How does a small helical protein grip a surface that is part polar and part greasy? This site on the Nocardioides DNA ligase D 3'-phosphoesterase domain-containing protein mixes histidines and charges of both signs with prolines, valines and leucines, spread over strands and loops.

Target sequence: MTSRFVLHDHRKPSPHFDLRLEEDGVLRSWAVPKGLPDDSAHDRLAVIVGDHDLDHVAYEDEHKTIADEGTWEEHDRDERRFVFSLHGRDGVRRYALIHTGGNQWLLHLTKEQPRSG

The 76-residue starting minibinder: MNIEQVFYIFFKNGEKAVDYLIERNKNDKKLVEEMVFVLEILIYDEENEGKAFSEKMVKAMKELLSKAKEARRELQ

Structure prediction before any mutation:
Amino acid sequence: MTSRFVLHDHRKPSPHFDLRLEEDGVLRSWAVPKGLPDDSAHDRLAVIVGDHDLDHVAYEDEHKTIADEGTWEEHDRDERRFVFSLHGRDGVRRYALIHTGGNQWLLHLTKEQPRSG
Amino acid sequence: MNIEQVFYIFFKNGEKAVDYLIERNKNDKKLVEEMVFVLEILIYDEENEGKAFSEKMVKAMKELLSKAKEARRELQ
Repeated sequence: MTSRFVLHDHRKPSPHFDLRLEEDGVLRSWAVPKGLPDDSAHDRLAVIVGDHDLDHVAYEDEHKTIADEGTWEEHDRDERRFVFSLHGRDGVRRYALIHTGGNQWLLHLTKEQPRSG
Repeated sequence: MNIEQVFYIFFKNGEKAVDYLIERNKNDKKLVEEMVFVLEILIYDEENEGKAFSEKMVKAMKELLSKAKEARRELQ
């Protein structure tokens, strides 16, 4: 069973990123305007947006390209916190989406990262 | 105030927060530009890629965007 993800680099209306996770037959999607966090000290704004059809996972055009792709894995989830790993082109990174209210989440790179041990 | 605090307040309060957020932040050029940036992305995605917000929230976003653009024009 594979659960795919894509990170789209989308340039309309201005450059930003969309993180999409396959779940329940759709792509759950967050706008992450500044992209995924690259350190654990600086969280990124993430805003949940509309679900996309699954075939969007491979979609590209002149203004939207795939910046990263692969599979994702859930570690923990409740209404306020969603911990998952992305198995992307350059390896595995573990994140948390923390619900702060309405459509707003924060995307956090966890201090503890999965490693071969 | 930072962009995360702006959108925390905005999504919690909707239209009621618009004038407060503008009055509080209208002299912070970087933050005003960041508000415009985020709002344009969210509105574009709602209109072109899939509905995620109530009509009331979209209206509030457009109002906040309009006023943020006005504040940006008035800064030197």

None of these binders has been made or tested; all structures and outcomes are computed. Each candidate swaps binder residues in the baseline, the best design so far.

On binder helix 1, Glu4 touches target Leu106 and makes a backbone hydrogen bond with Gln104; on helix 3, Leu42 rests against target Val47. Were the binder to carry E4A+L42W, how would it fare?

Prediction: Likely far worse than the baseline. No reliable bound arrangement emerges. Tryptophan may be too bulky here, or alanine too small, but the effects cannot be separated.

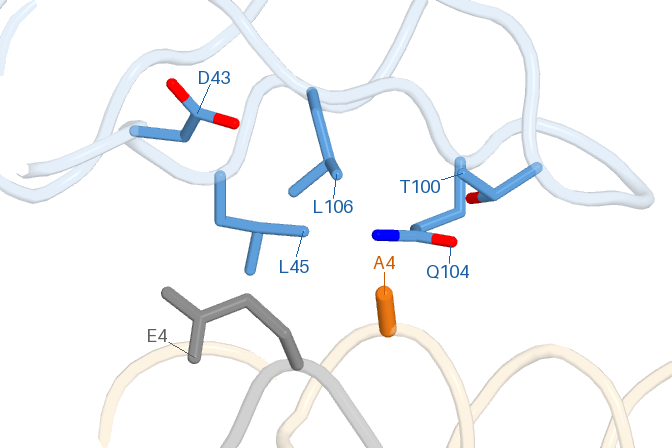
E4A near target Leu45, Gln104 and Leu106, with the old side chain gray, the new one orange and target residues blue. Here and below, any dashes link polar atoms that lie close in one sampled model; only those that persist from model to model count as bonds in the text.

Binder Gln5 and Phe10 make no lasting target contact, while Asp45 sits near the like-charged target Asp18. What consequence does Q5E+F10L+D45K have for binding?

Prediction: Binding becomes much stronger, making this the baseline. Binder Lys45 forms a salt bridge with target Asp18, hydrogen-bonds to His10 and His16, and lies against His16, Ala31 and Val49. Turning repulsion into attraction probably outweighs its nearness to target Arg20 and the loss of binder Glu49's bridge to that arginine. The other swaps stay off the interface, though they may contribute.

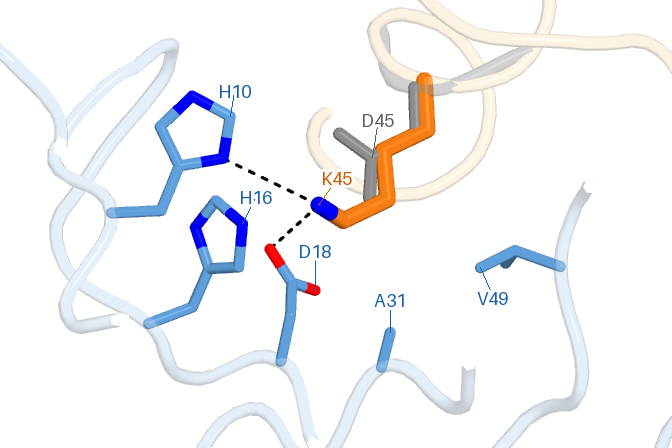
D45K among target His10, His16, Asp18, Ala31 and Val49.

Neither binder Asn27, in a loop, nor Glu63, on helix 4, steadily touches the target. How might N27K+E63L affect recognition?

Prediction: Recognition improves, and both swaps are carried forward. Neither new residue engages the target, so the contacts do not explain the gain.

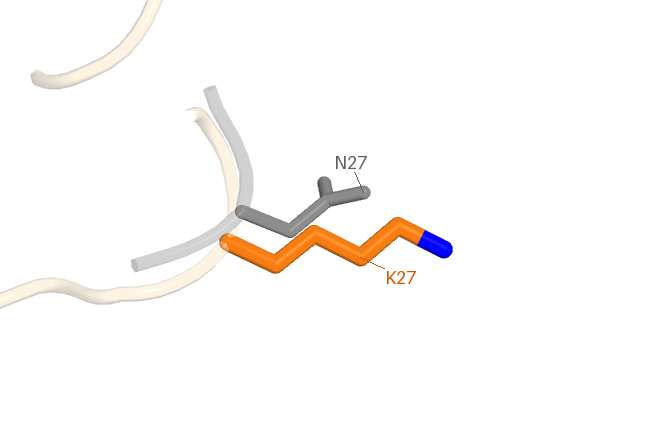
N27K, with no target residue close enough to draw.

Binder Glu4 now touches target Leu45, Leu106 and Gln104; Phe11 meets Val47, Asn103 and Gln104; and Tyr44 covers Lys12 and Pro13. How would a candidate with E4L+F11H+Y44N compare?

Prediction: Likely worse than the baseline. Binder Leu4 loses target Leu106, and Asn44 loses Lys12. Binder His11 shifts to target Gly101 and Gly102, hydrogen-bonding to the latter's backbone. Replacing two large aromatics with smaller polar residues plausibly costs nonpolar contact.

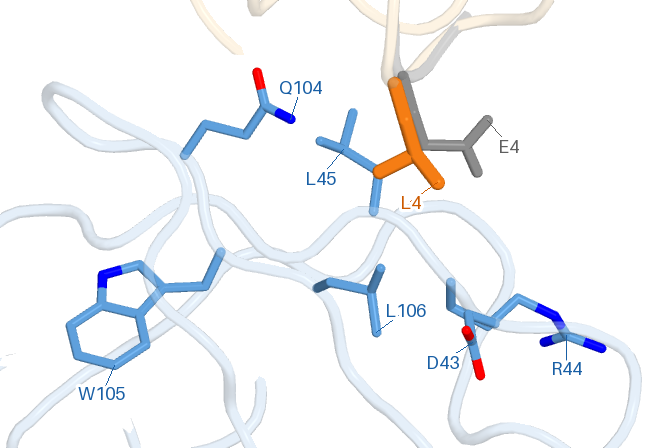
E4L beside target Leu45, Gln104 and Leu106.

Binder Ile41, on helix 3, nestles against target Pro13, His16 and Pro33. What does I41L do to binding?

Prediction: Binding becomes weaker. Leucine keeps the same partners, and binder Phe37 even gains target Pro15 and His16. The contacts offer no explanation, though isoleucine's branching may fit better.

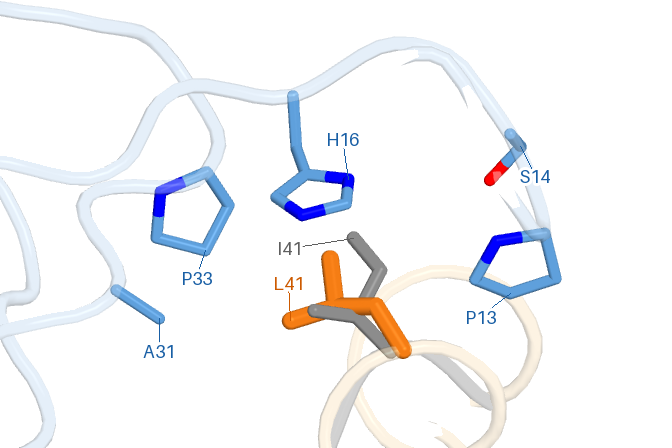
I41L against target Pro13, His16 and Pro33.

Binder Glu4 touches target Leu45, Gln104 and Leu106, Lys45 bridges to Asp18 beside the histidines, and the loop residue Phe53 meets Val47 and Asn103. Can you work out the effect of E4W+K45R+F53Q on recognition?

Prediction: Recognition suffers greatly, leaving no dependable picture of the complex. Two contact residues grow and another loses its ring, so any of them could be responsible.

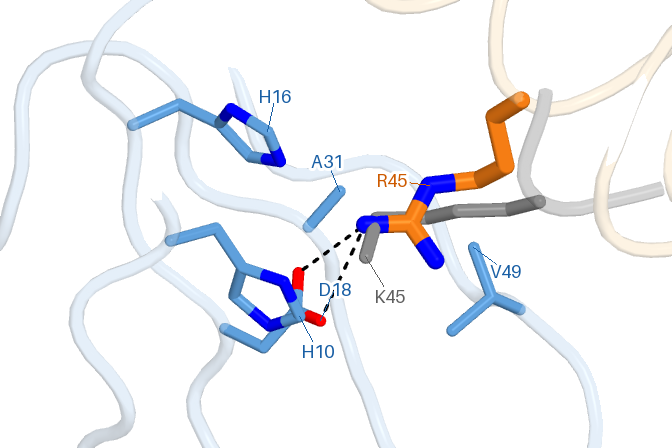
K45R near target His10, His16 and Asp18.

Binder Leu42 leans on target Val47, and Lys45 reaches His10, His16 and Asp18. Were the binder to carry L42V+K45P, how would it fare?

Prediction: Likely far worse, with no convincing placement on the target. Proline removes the charge and tends to disrupt helices, while valine has less reach than leucine; both could matter.

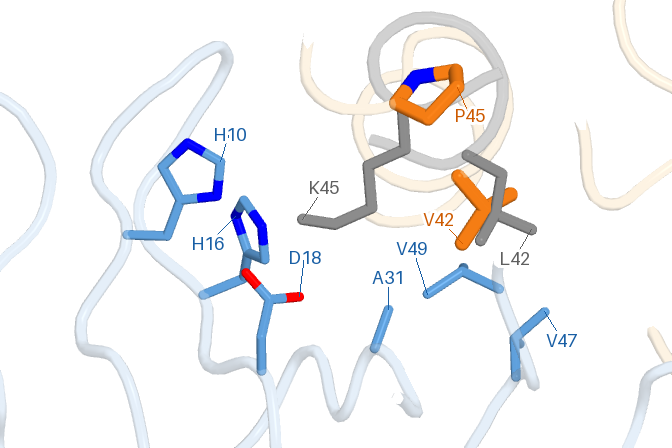
L42V+K45P near target His16, Asp18 and Val47.

Binder Phe37, on helix 3, contacts target Ser14 and Pro33. Binder Ala52, in a loop, touches target Val49 and makes a backbone hydrogen bond with Asn103. What follows for binding from F37D+A52N?

Prediction: Binding becomes weaker. Binder Asp37 hydrogen-bonds to target Ser14 but leaves Pro33, while Asn52 adds a bond to the Gly50 backbone. These gains apparently cannot offset the losses, which include binder Lys45's bond to target His10.

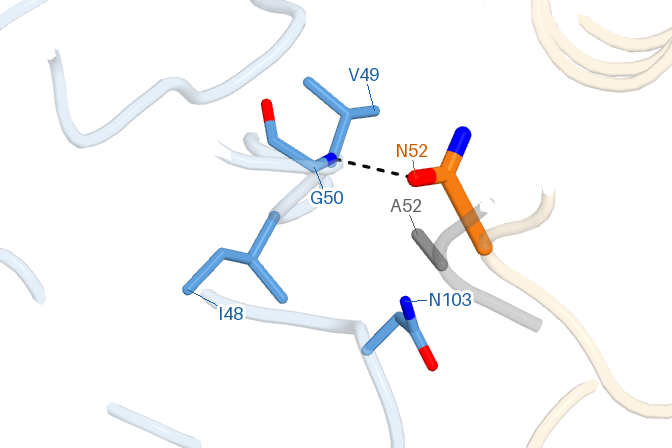
A52N beside target Val49, Gly50 and Asn103.

With binder Phe37 still against target Ser14 and Pro33, how might F37W affect recognition?

Prediction: Recognition improves, and this becomes the baseline. Binder Trp37 keeps target Pro33, trades Ser14 for Lys34 and hydrogen-bonds to the Pro15 backbone. Its indole probably suits this spot by offering both a broad face and an NH donor. Meanwhile, binder Phe7 replaces Val38 against target Leu45.

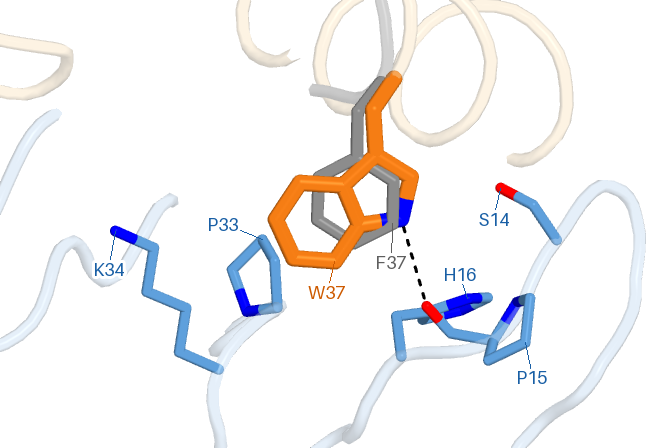
F37W beside target Pro15, Pro33 and Lys34.

On binder helix 3, Glu40 grazes target Pro13, and Glu49 forms a salt bridge with target Lys64 while lying near Asp18. How would E40Q+E49Q fare?

Prediction: Likely worse than the baseline. Binder Gln40 still grazes target Pro13, and Gln49 only brushes His10, His52 and Lys64. Losing the bridge seems to cost more than easing the repulsion repays.

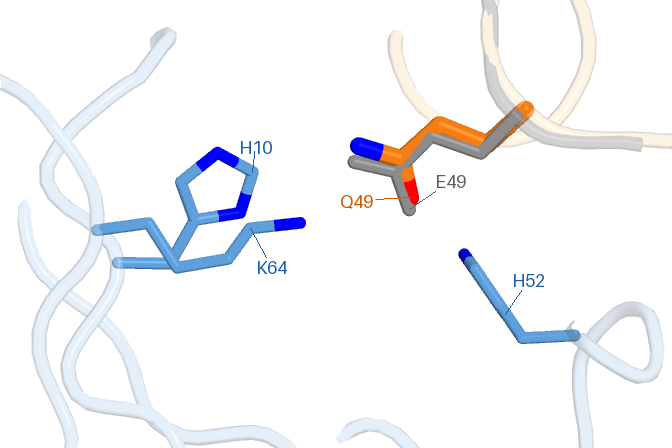
E49Q near target His10, His52 and Lys64.

What consequence does E40G alone have, given that binder Glu40 scarcely reaches target Pro13?

Prediction: Binding is about unchanged, and the baseline keeps Glu40. Glycine is just as marginal a contact, suggesting that this side chain adds little and that E49Q accounts for the previous loss.

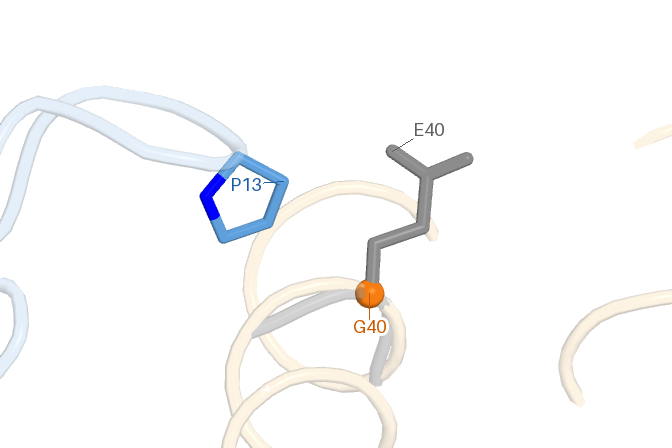
E40G near target Pro13.

Binder Leu42 touches target Val47, while Lys45 engages Asp18, His10, His16, Ala31 and Val49. What would you expect L42M+K45R to do to recognition?

Prediction: Recognition suffers greatly. Binder Met42 keeps target Val47. Arg45 retains target Asp18 and Val49 and stays near Arg20, but loses both histidines and Ala31; binder Glu49 also loses its bridge. Positive charge alone seems insufficient, perhaps because arginine's broad tip fits less well than lysine's compact one.

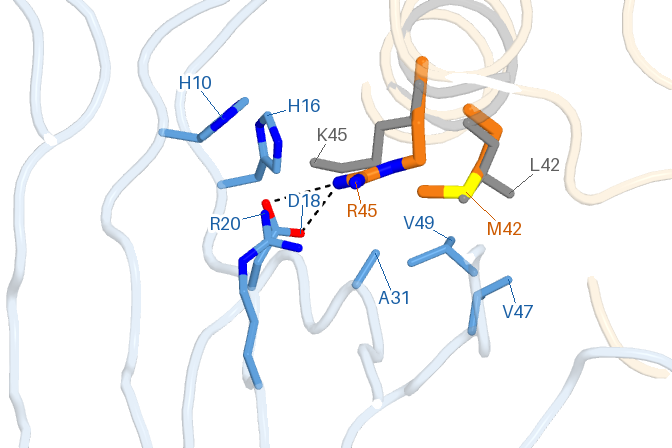
L42M+K45R among target His10, His16, Asp18, Arg20 and Val47.

Binder Tyr8, on helix 1, touches target Thr100 and makes a backbone hydrogen bond with Gln104. Tyr44 covers target Lys12 and Pro13, and Lys45 pairs with Asp18. Were the binder to carry Y8W+Y44F+K45Q, how would it compare?

Prediction: Likely far worse. Both new aromatics keep their partners, and binder Trp8 adds a bond to the target Thr100 backbone. Neutral Gln45, however, merely skims target Val49, making the lost lysine network the probable cause.

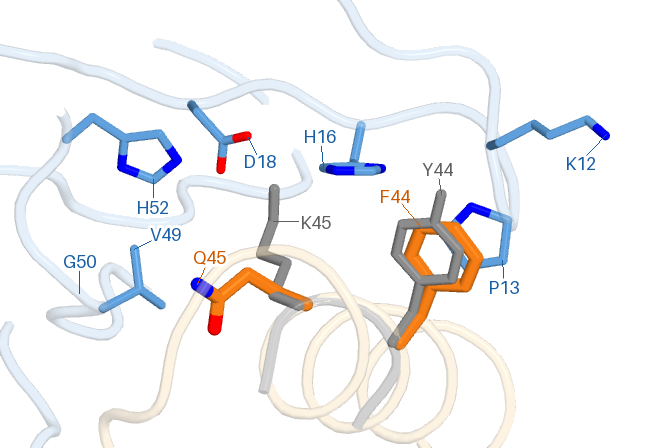
Y44F+K45Q near target Lys12, Pro13, His16, Asp18 and Val49.

In the binder loop, Lys51 hardly touches target Gly50, while Phe53 lies against Val47 and Asn103. What does K51E+F53V mean for binding?

Prediction: Binding becomes much weaker. Binder Glu51 remains peripheral, and Val53 keeps target Asn103 but loses Val47. Valine is probably too short to span both, though the charge reversal may also count.

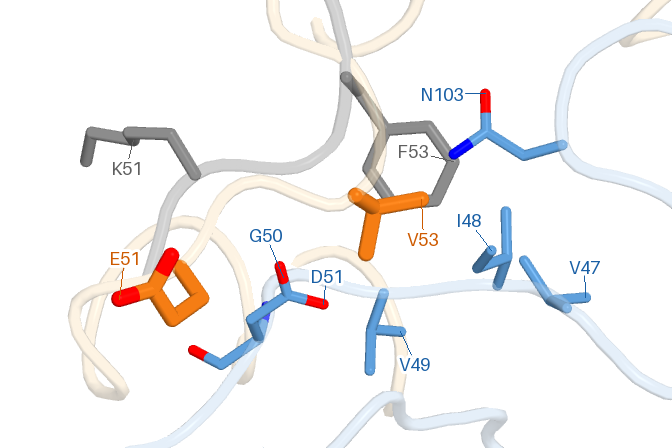
K51E+F53V near target Val47, Gly50 and Asn103, with the old binder laid onto the new pose.

Binder Lys45 and Glu49 form salt bridges with target Asp18 and Lys64, respectively. How might K45G+E49N change recognition?

Prediction: Recognition suffers greatly. Binder Gly45 has no lasting contact, and Asn49 only brushes target His52. The likely reason is that both bridges vanish, along with the lysine's bonds to the histidines.

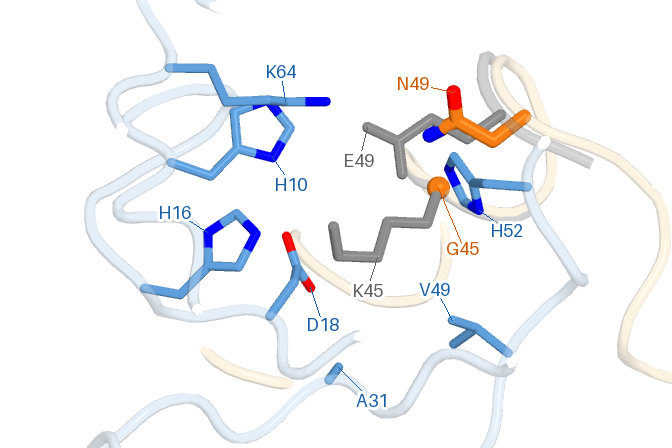
K45G+E49N near target His10, His16, Asp18, His52 and Lys64.

Binder Phe11 and Phe53 both touch target Val47 and Asn103, and Phe11 also meets Gln104. How would F11L+F53N fare?

Prediction: Likely worse than the baseline. Binder Leu11 contacts target Gly101 and Gln104, while Asn53 scarcely reaches Val47 or Asn103. Helix 1's backbone bonds rearrange, and binder Glu49 loses its bridge. Stripping both rings from target Val47 plausibly loosens the fit.

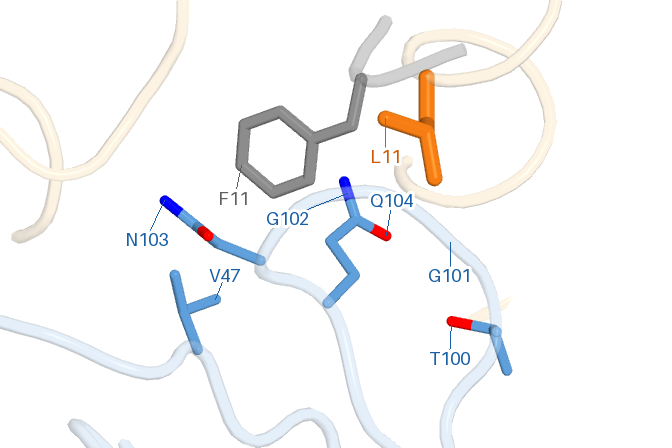
F11L near target Val47, Gly101, Asn103 and Gln104.

Binder Glu49 sits near both the attracting target Lys64 and the repelling Asp18. What consequence does E49W have for binding?

Prediction: Binding becomes weaker. Tryptophan settles against target His52 and His56, but this ring contact apparently cannot replace the salt bridge.

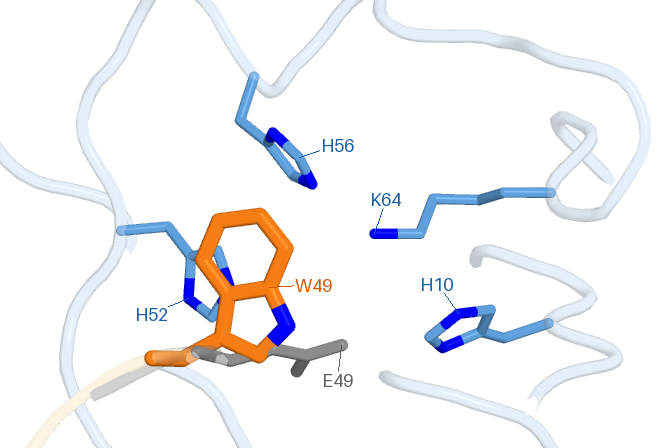
E49W near target His52, His56 and Lys64.

Binder Phe7, on helix 1, rests on target Leu45. What effect might F7Y have on recognition?

Prediction: Recognition suffers. Binder Tyr7 moves to target Val47 and Gln104, while binder Phe11 leaves those residues for Gly101 and Gly102. The added hydroxyl may redirect one ring and displace its neighbor.

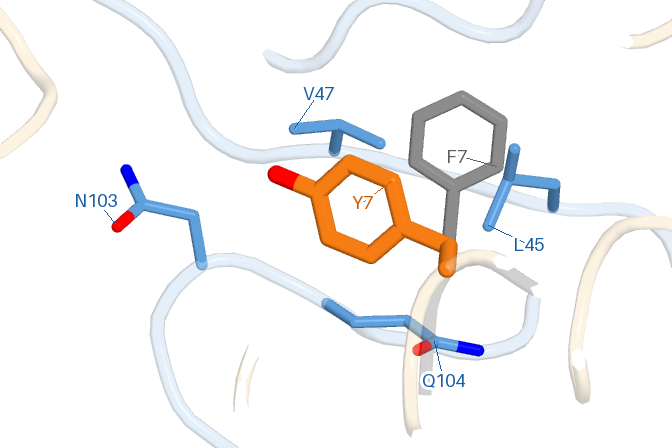
F7Y among target Leu45, Val47 and Gln104.

On binder helix 3, Glu34 pairs with target Lys34, and Glu49 with target Lys64. Were the binder to carry E34I+E49Q, how would it fare?

Prediction: Likely worse than the baseline. Both bridges fade to glancing contacts, and binder Phe7 leaves target Leu45. Because E49Q also appears in an earlier weaker candidate, the cost of E34I is uncertain.

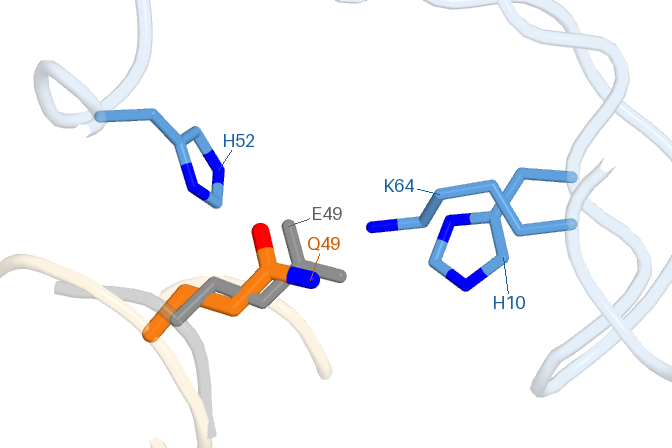
E49Q beside target His10, His52 and Lys64.

The best design overall carries Q5E+F10L+N27K+F37W+D45K+E63L. It is predicted to bind far better than the start, with a confidently modelled interface.

Its sequence: MNIEEVFYILFKNGEKAVDYLIERNKKDKKLVEEMVWVLEILIYKEENEGKAFSEKMVKAMKLLLSKAKEARRELQ

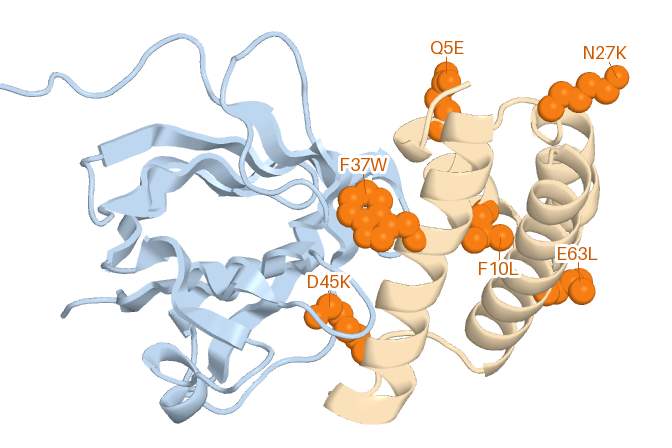
The final complex, with the target pale blue, the binder pale orange and side chains that differ from the start as orange spheres.

What, then, does this target want? The predictions most strongly favor lysine at binder position 45, reaching target Asp18, His10 and His16. Every candidate that replaces it, even with arginine, is predicted to bind far worse, although each carries other swaps too. They also favor glutamate at binder position 49, opposite target Lys64, and tryptophan at 37, against target Pro33 and the Pro15 backbone.

Around these, the favored binder has Ile41 against target Pro13 and His16, Phe7 on target Leu45, and Phe11, Leu42 and Phe53 around target Val47. Binder Glu4, Tyr8, Glu34 and Tyr44 add contacts whose separate worth is unresolved, while position 40 tolerates glycine.

The predictions argue against shrinking the interface aromatics, giving up the salt bridges, or assuming that a similar side chain will do: even I41L and F7Y weaken the computed binding.